Engineer: The target is a putative bacterial nucleotidyltransferase.

Target sequence: MEYLTAAEKAALAELREELRKMLGDRLVGLYLYGSKARGDYGAGSDVDVAVIVKGLTGNLKKAVFDKAADIELERDLCLSTLVLSEEQFELLKRRERRIGLDIEREGVSLL

Starting minibinder: SLEEFFDELEEKAEEYAAENGEFSAEFADAMILLAEDMAEEGYSKDEIREVFEKMLEYGFSKRDIVRLMRYLYKANGDFELFLEMMRELARAN

Predicted starting complex, target first:
Amino acid sequence: MEYLTAAEKAALAELREELRKMLGDRLVGLYLYGSKARGDYGAGSDVDVAVIVKGLTGNLKKAVFDKAADIELERDLCLSTLVLSEEQFELLKRRERRIGLDIEREGVSLL
Amino acid sequence: SLEEFFDELEEKAEEYAAENGEFSAEFADAMILLAEDMAEEGYSKDEIREVFEKMLEYGFSKRDIVRLMRYLYKANGDFELFLEMMRELARAN
Repeated sequence: MEYLTAAEKAALAELREELRKMLGDRLVGLYLYGSKARGDYGAGSDVDVAVIVKGLTGNLKKAVFDKAADIELERDLCLSTLVLSEEQFELLKRRERRIGLDIEREGVSLL
Repeated sequence: SLEEFFDELEEKAEEYAAENGEFSAEFADAMILLAEDMAEEGYSKDEIREVFEKMLEYGFSKRDIVRLMRYLYKANGDFELFLEMMRELARAN
């Protein structure tokens, strides 16, 4: 995670711990992806995060989005948080969709 | 059919991405993921199509679409509120 500021690293660490508490064994993936994972970021680039959840429901998805937004507000930074079910992520990879390939090939696991 | 509907949306997303050149594949994927979330939350095909067309009209980026995913759940099924959130995002750009 050499391309992250100290503030960004702290935000991701908090997100990881909060999601572990919220989701437990349902948290099956947490990835930094995109430009901050590749090293080709520009000024004002977001921190792209993918959260992969087993048994994802609309209520859980809302809860994850809300937690990420709280951290963004508390720490005054931008997290672009994508929340996927395990099934959605597997389908993205199987169909070789760009988002699935970016996470699979370039993603850095935060777990 | 629902499958044919998503094929239609995917084709539109790919056409837009081809015309605009940037973030084309990730952008299209994000648009389809948002449409899938709307379908799962019970929005009608007409509502989903309207959102899709507005995303294209407003020229949203992949970042904007990922933000719209959060707004969808914040609006909690209130389609008019979701549309207002989209307009606010477009004005901020």

Analyst: Every structure and outcome here is a computed prediction, untested by experiment.

Engineer: Binder Leu33, in helix 2, rests against target Leu84. Tell me whether p.Leu33Val leaves predicted binding better or worse.

Analyst: Worse, so the starting design remains the parent, the best design so far. Val33 touches target Leu84 and Leu92, and binder Asp37 gains a hydrogen bond to target Gln88. These contacts don't explain the decline.

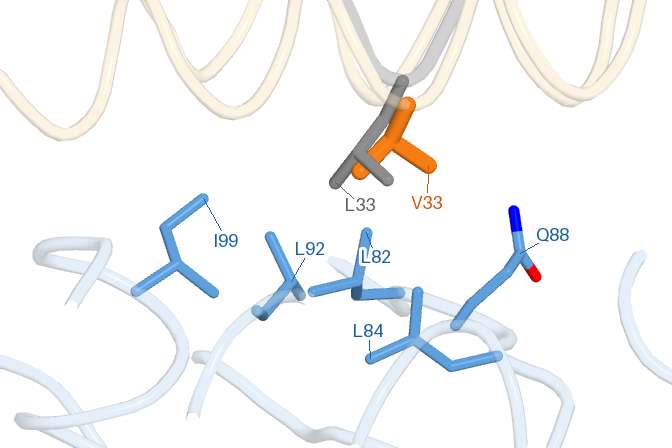
Close-up of p.Leu33Val, with the old side chain gray, the new one orange and target residues, including Leu84, Gln88 and Leu92, blue. These views use one predicted model apiece and draw its polar contacts as dashes; some don't hold up in repeat predictions, and the text doesn't count them.

Engineer: Binder Ala30 grazes target Ile99, Leu33 meets target Leu84, and Arg70 lies against target Phe65 and Ala69. Is the binder improved by p.Ala30Asn, p.Leu33Gln and p.Arg70Leu?

Analyst: It appears not; predicted binding worsens sharply, and no reliable pose emerges. Putting polar amides beside hydrophobic target residues may be costly, but no single substitution can be blamed.

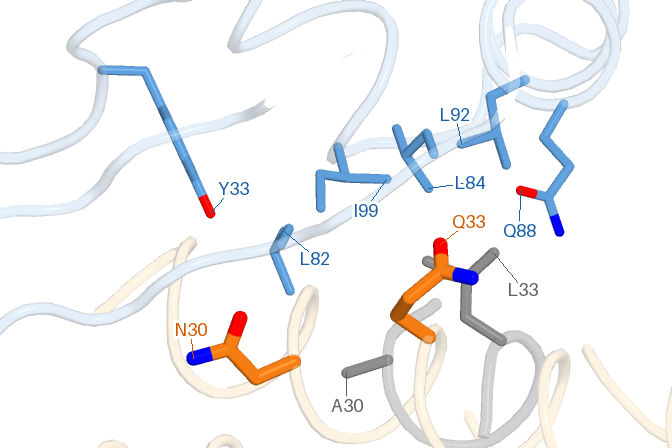
Substitutions p.Leu33Gln and p.Ala30Asn, with target Leu82, Leu84, Leu92 and Ile99.

Engineer: In a binder loop, Ala25 touches target Arg98, while Glu26 touches target Arg98 and Ile99 near the like-charged Asp102. Does combining p.Ala25Glu and p.Glu26Tyr with p.Leu33Val, beside target Leu84, leave binding unchanged?

Analyst: No, predicted binding goes up, and this variant becomes the parent. Glu25 forms salt bridges with target Arg38 and Arg98, though it sits near Asp102. Tyr26 nestles against target Tyr33, Gly34, Arg98, Ile99 and Asp102, hydrogen bonding to Arg38 and Asp102. Val33 again touches target Leu84 and Leu92. Since valine alone hurts, the loop pair probably supplies the gain through added packing and polar pairing.

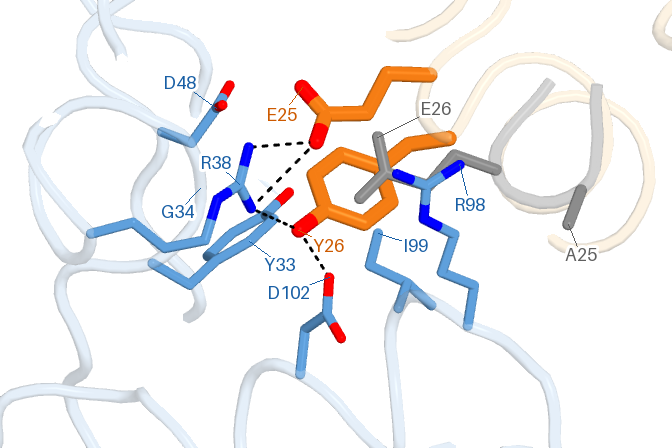
Substitutions p.Glu26Tyr and p.Ala25Glu, with target Tyr33, Arg38, Arg98, Ile99 and Asp102.

Engineer: Binder Arg63, in helix 4, forms a salt bridge with target Asp46, touches Cys78 and hydrogen bonds to the Gly44 backbone. Is p.Arg63His likely to make the binder stickier?

Analyst: No, predicted binding is about unchanged, and the parent stays. His63 touches target Asp46 and Ser80 without the salt bridge or backbone bond, suggesting that neither is essential.

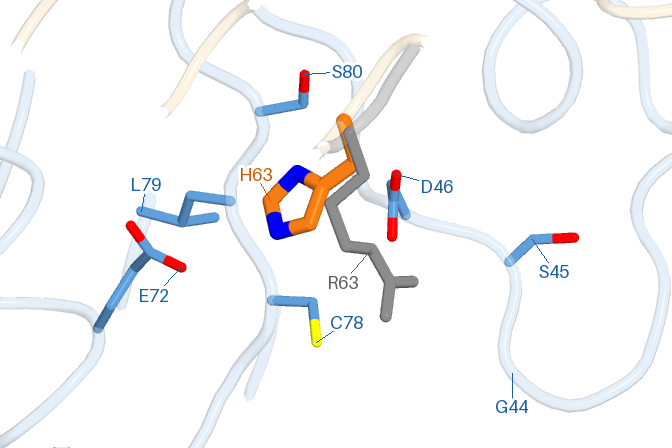
Substitution p.Arg63His, with target Gly44, Asp46, Cys78 and Ser80.

Engineer: Binder Glu14 pairs with target Arg97, Tyr26 bonds to target Arg38 and Asp102, and Arg70 meets target Phe65, Ala69 and Asp66. What's the verdict on p.Glu14Met, p.Tyr26Asn and p.Arg70Met?

Analyst: Unfavorable: much weaker predicted binding. Met14 finds no steady partner, and Met70 keeps its packing but loses the salt bridge to target Asp66. Asn26 bonds to target Asp102 and the Ile99 backbone but misses Tyr33, Gly34 and Arg38. Losing the ring plausibly matters, though the lost charges may too.

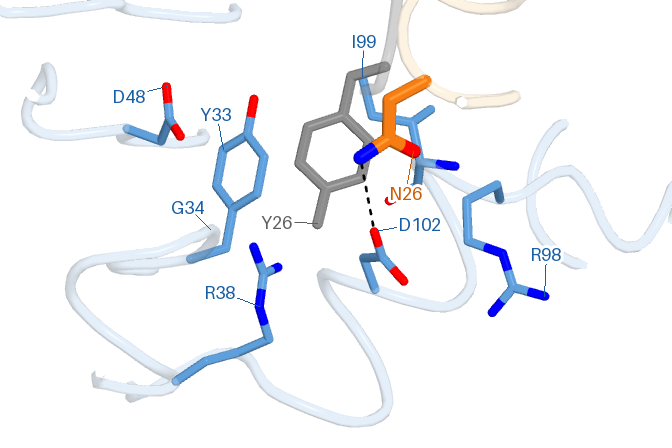
Substitution p.Tyr26Asn, with target Tyr33, Gly34, Arg38, Ile99 and Asp102.

Engineer: Binder Glu10 pairs with target Arg95, Val66 touches target Ser80, and Arg70 still meets target Phe65, Asp66 and Ala69. Should p.Glu10Gln with p.Val66Thr and p.Arg70Phe be considered a gain-of-binding variant?

Analyst: No, it is predicted to lose binding heavily. The binder cannot be placed with confidence, so removal of salt bridges is only a possible cause.

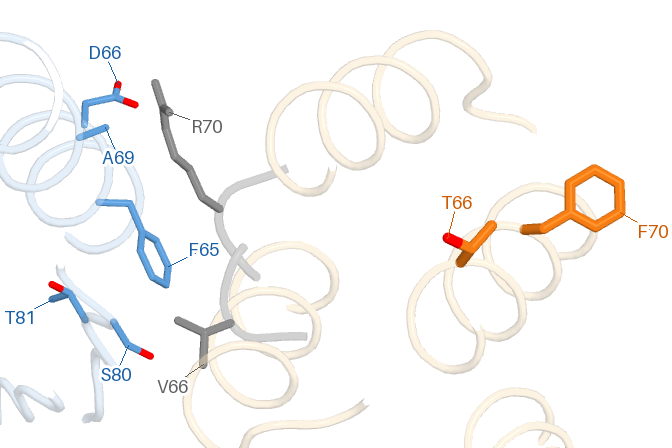
Substitutions p.Arg70Phe and p.Val66Thr laid onto the parent's pose, with target Phe65, Asp66, Ala69 and Ser80.

Engineer: Binder Ala28 skims target Arg97, and Lys62 bonds to target Tyr33, Ser80 and Asp48. Tell me whether p.Ala28Leu and p.Lys62Arg, plus p.Arg70Lys beside target Phe65 and Asp66, leave binding better or worse than the parent's.

Analyst: Worse, by prediction. Leu28 leans on target Arg97, Arg62 bonds to target Asp46, Asp48 and Ser80, and Lys70 touches target Phe65 while pairing with Glu72. However, binder Glu14 and Asp29 lose their salt bridges to target Arg97, which may outweigh the additions.

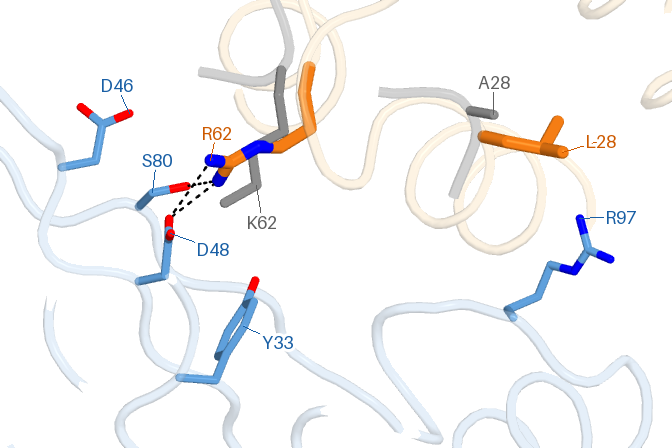
Substitutions p.Lys62Arg and p.Ala28Leu, with target Asp46, Asp48, Ser80 and Arg97.

Engineer: Binder Glu36, in helix 2, only brushes target Gln88 and Leu91. Is the binder improved by p.Glu36Met?

Analyst: It appears so; predicted binding strengthens, and this becomes the parent. Met36 settles against target Gln88, Leu91 and Leu92, where a flexible, nonpolar chain probably suits the leucines better than a carboxylate. Binder Glu40 also gains a hydrogen bond to target Gln88, and Glu10 a salt bridge to target Arg97.

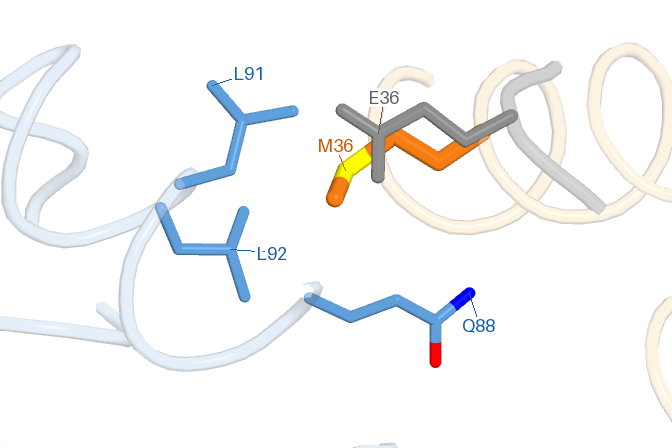
Substitution p.Glu36Met, with target Gln88, Leu91 and Leu92.

Engineer: Binder Glu10 now pairs with target Arg95 and Arg97, Glu40 bonds to target Gln88, and Lys62 to target Asp46, Asp48 and Ser80. Do p.Glu10Pro, p.Glu40Trp and p.Lys62Arg leave binding unchanged?

Analyst: No, predicted binding drops steeply, leaving no trustworthy pose. Proline may disrupt helix 1, and tryptophan may fit poorly beside target Gln88, but their effects aren't separated.

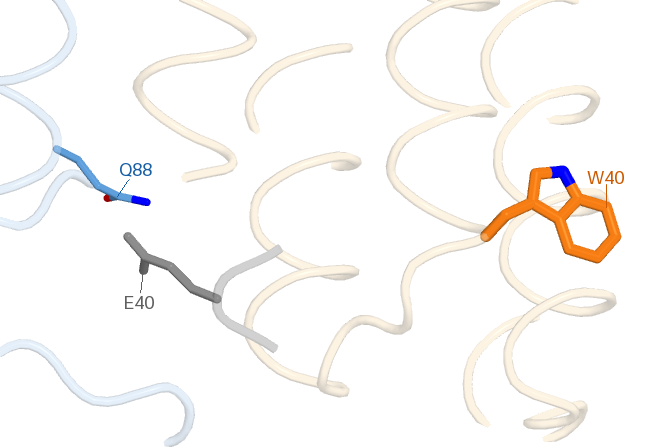
Substitution p.Glu40Trp laid onto the parent's pose, with target Gln88.

Engineer: Binder Glu41 grazes target Gly58, Arg63 engages target Gly44 and Asp46, and Arg70 rests on target Phe65. Are p.Glu41Tyr, p.Arg63Ala and p.Arg70Leu likely to make the binder stickier?

Analyst: No, it is expected to be far less sticky. Without a dependable pose, contacts offer no explanation. Every variant replacing Arg70 so far fares worse, though always alongside other substitutions.

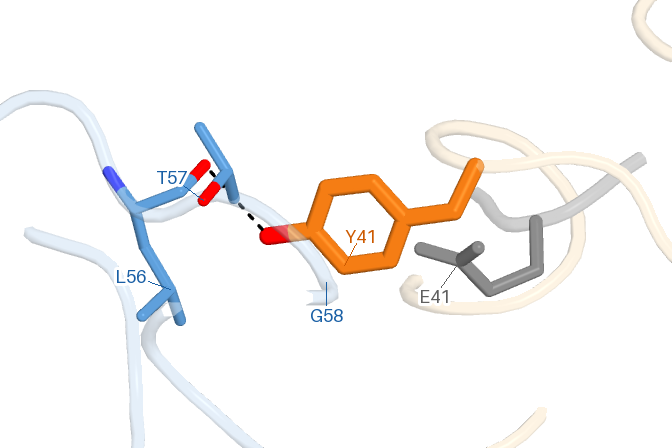
Substitution p.Glu41Tyr, with target Leu56, Thr57 and Gly58.

Engineer: Binder Met69, in helix 4, contacts target Phe65 and Leu82. What's the binding verdict on p.Met69Ile?

Analyst: Indifferent: no real predicted change, so the parent keeps methionine. Ile69 touches only target Phe65, but binder Val66 picks up target Leu82 and Val33 regains target Leu84. Neighboring hydrophobic residues may be compensating.

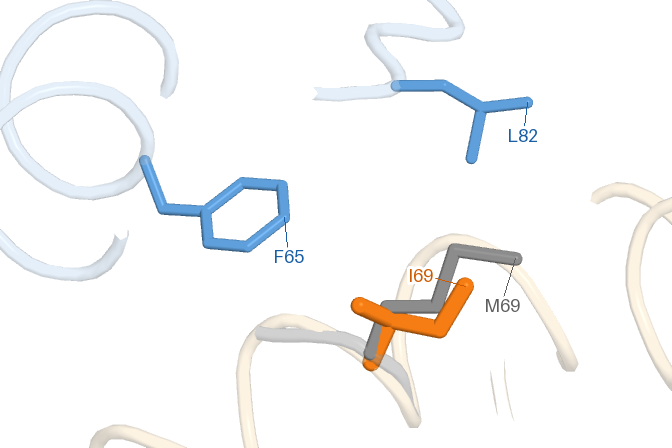
Substitution p.Met69Ile, with target Phe65 and Leu82.

Engineer: Binder Glu25 pairs with target Arg38 while lying near the like-charged Asp102. Should p.Glu25Trp be considered a gain-of-binding variant?

Analyst: No, the predicted loss is large, with no credible pose. The salt bridge may matter, but the starting design manages with alanine here, so tryptophan's bulk in this loop is also suspect.

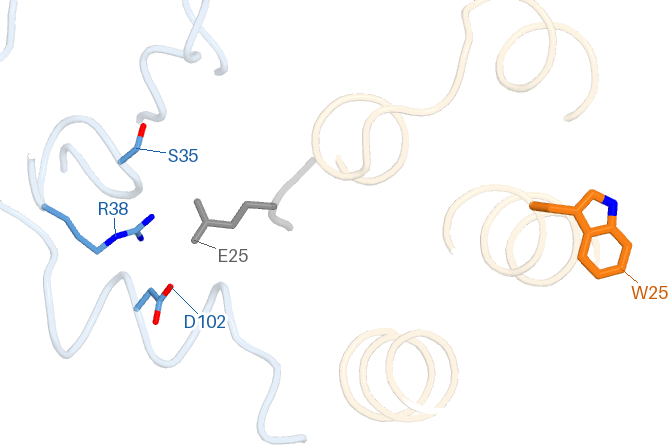
Substitution p.Glu25Trp laid onto the parent's pose, with target Ser35, Arg38 and Asp102.

Engineer: Binder Arg63 holds target Asp46 and the Gly44 backbone. Tell me whether p.Arg63Lys leaves binding better or worse.

Analyst: Neither; predicted binding looks about equal, and the parent stays. Lys63 keeps the salt bridge to target Asp46 and touches Cys78, but lacks the backbone bond. As with histidine, arginine's particular geometry seems dispensable.

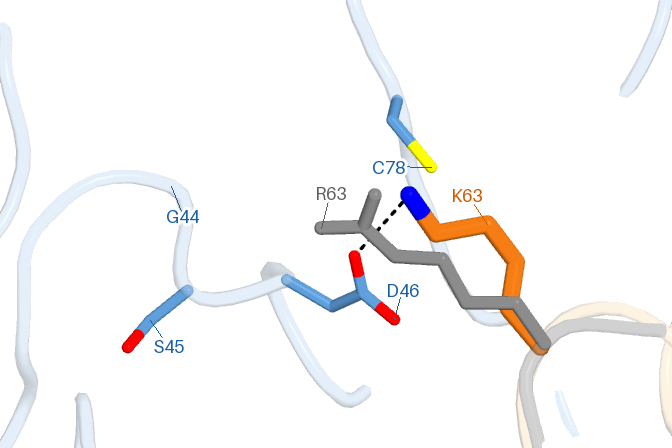
Substitution p.Arg63Lys, with target Gly44, Asp46 and Cys78.

Engineer: Binder Glu41 skims target Gly58, Lys62 bonds to target Asp46, Asp48 and Ser80, and Tyr73 covers the target's Gly58, Lys61, Lys62 and Phe65. Is the binder improved by p.Glu41Val, p.Lys62Tyr and p.Tyr73Lys?

Analyst: It appears not; modelled binding worsens. Val41 makes no lasting contact, Tyr62 hydrogen bonds to target Asp48 but cannot supply the salt bridges, and Lys73 hardly reaches target Gly58. Lost charge pairing and lost aromatic packing could both contribute.

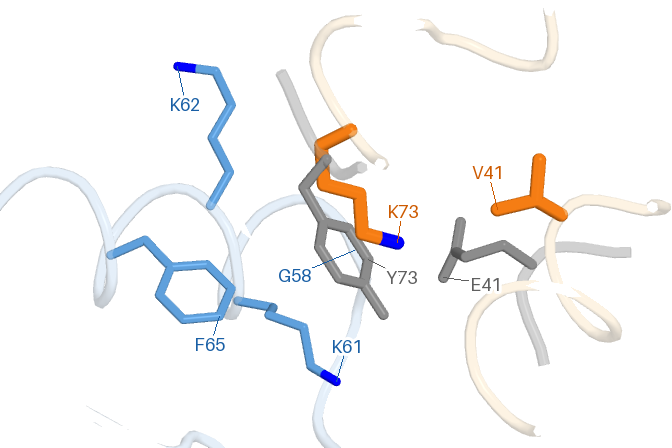
Substitutions p.Tyr73Lys and p.Glu41Val, with target Gly58, Lys61, Lys62 and Phe65.

Engineer: Binder Tyr26 bonds to target Arg38 and Asp102, Met36 meets target Gln88, Leu91 and Leu92, and Tyr73 lies along the target helix bearing Phe65. Do p.Tyr26Phe, p.Met36Ala and p.Tyr73Phe leave binding unchanged?

Analyst: No, predicted binding goes far down. Phe26 retains only target Ile99, Ala36 scarcely reaches target Gln88 and Leu91, and Phe73 loses target Phe65. Binder Glu25 also loses its bridge to target Arg38. The Tyr26 hydroxyl may anchor the loop, although this variant doesn't isolate it.

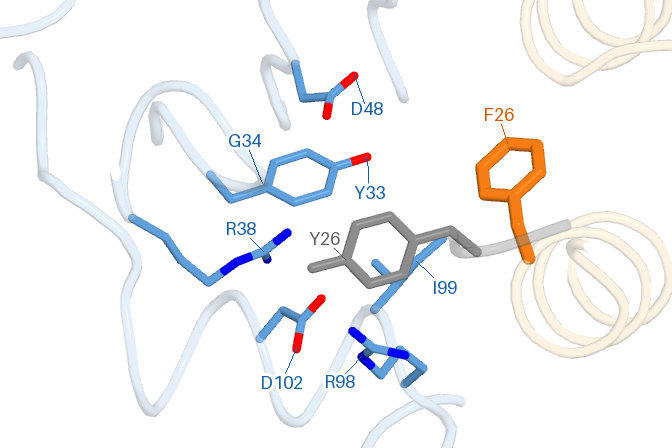
Substitution p.Tyr26Phe, with target Tyr33, Arg38, Ile99 and Asp102.

Engineer: Binder Glu3, in helix 1, forms a salt bridge with target Arg95. Is p.Glu3Met likely to make the binder stickier?

Analyst: No, predicted binding is about the same, and the parent stays. Met3 touches target Leu91 instead, perhaps trading one modest contact for another.

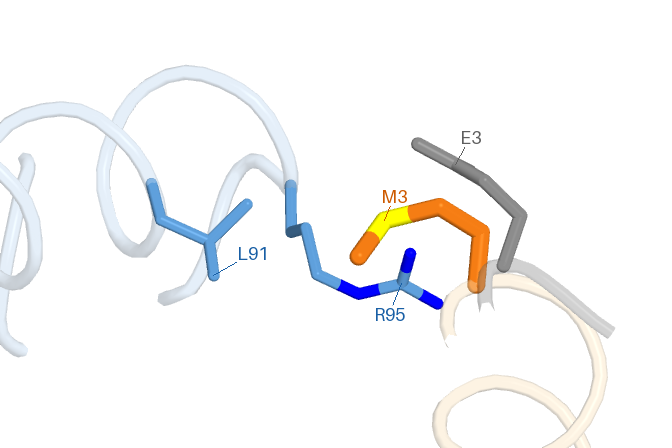
Substitution p.Glu3Met, with target Leu91 and Arg95.

Engineer: What's the verdict on p.Glu3Asp, which shortens that same partner of target Arg95?

Analyst: Indifferent: no real change is predicted, so glutamate stays. Asp3 preserves the salt bridge, but since methionine does about as well, this position probably contributes little.

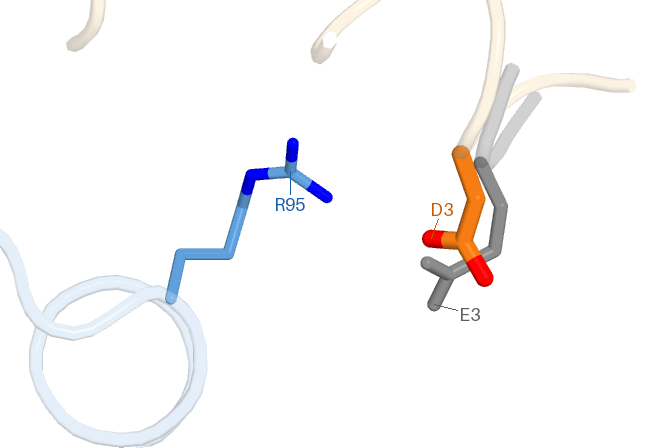
Substitution p.Glu3Asp, with target Arg95.

Engineer: Binder Asp29 bonds to target Arg97 and the Ile99 backbone, Val33 touches target Leu82 and Leu92, and Asp37 bonds to target Lys61 and Gln88. Should p.Asp29Glu with p.Val33Ser and p.Asp37Tyr count as a gain-of-binding variant?

Analyst: No, it loses a great deal of predicted binding. Glu29 keeps target Arg97 but shifts its backbone bond to Arg98, and Ser33 only brushes target Leu82. Tyr37 lies against target Lys61 and Phe65 and bonds to the Val83 backbone. That apparently fails to offset the lost hydrophobic packing and the lost Asp37 salt bridge, though the causes remain entangled.

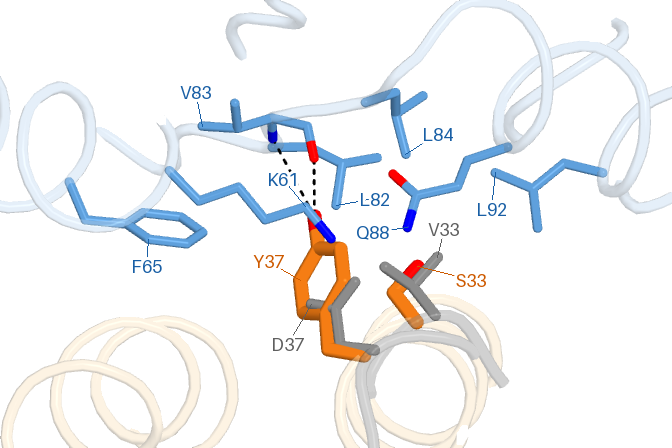
Substitutions p.Asp37Tyr and p.Val33Ser, with target Lys61, Phe65, Leu82, Val83 and Leu92.

Engineer: Which design comes out best overall?

Analyst: The parent carrying p.Ala25Glu, p.Glu26Tyr, p.Leu33Val and p.Glu36Met. It is predicted to bind better than the start, with a confidently modelled interface.

Final sequence: SLEEFFDELEEKAEEYAAENGEFSEYFADAMIVLAMDMAEEGYSKDEIREVFEKMLEYGFSKRDIVRLMRYLYKANGDFELFLEMMRELARAN

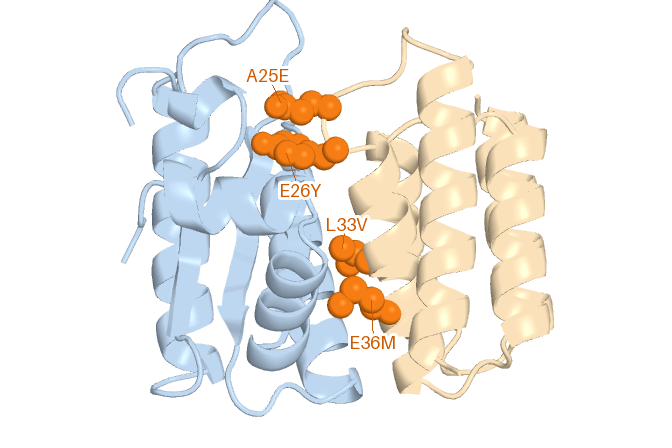
The whole final complex, with the target pale blue, the binder pale orange and side chains that differ from the start as orange spheres.

Engineer: What does this target want from a binder?

Analyst: The predictions favor a binder loop with an acid at 25, facing target Arg38, and tyrosine at 26, offering both a ring for packing and hydrogen bonds to target Arg38 and Asp102. They also favor nonpolar methionine at binder position 36, against target Leu91 and Leu92, the only gain traced to a single substitution. Position 33 seems to need a hydrophobic side chain, although valine alone fares worse than leucine.

Combined variants suggest, less firmly, keeping binder acids at 10, 14 and 29 for target Arg95 and Arg97, and at 37 for target Lys61. The same goes for binder Lys62 opposite target Asp46 and Asp48, and binder Arg70 and Tyr73 around target Phe65. Binder positions 3, 63 and 69 tolerate the single substitutions tried, without gain.

The predictions argue against tryptophan at binder position 25 and, more tentatively, against proline in helix 1, polar residues at 33, or stripping the ring or hydroxyl from Tyr26.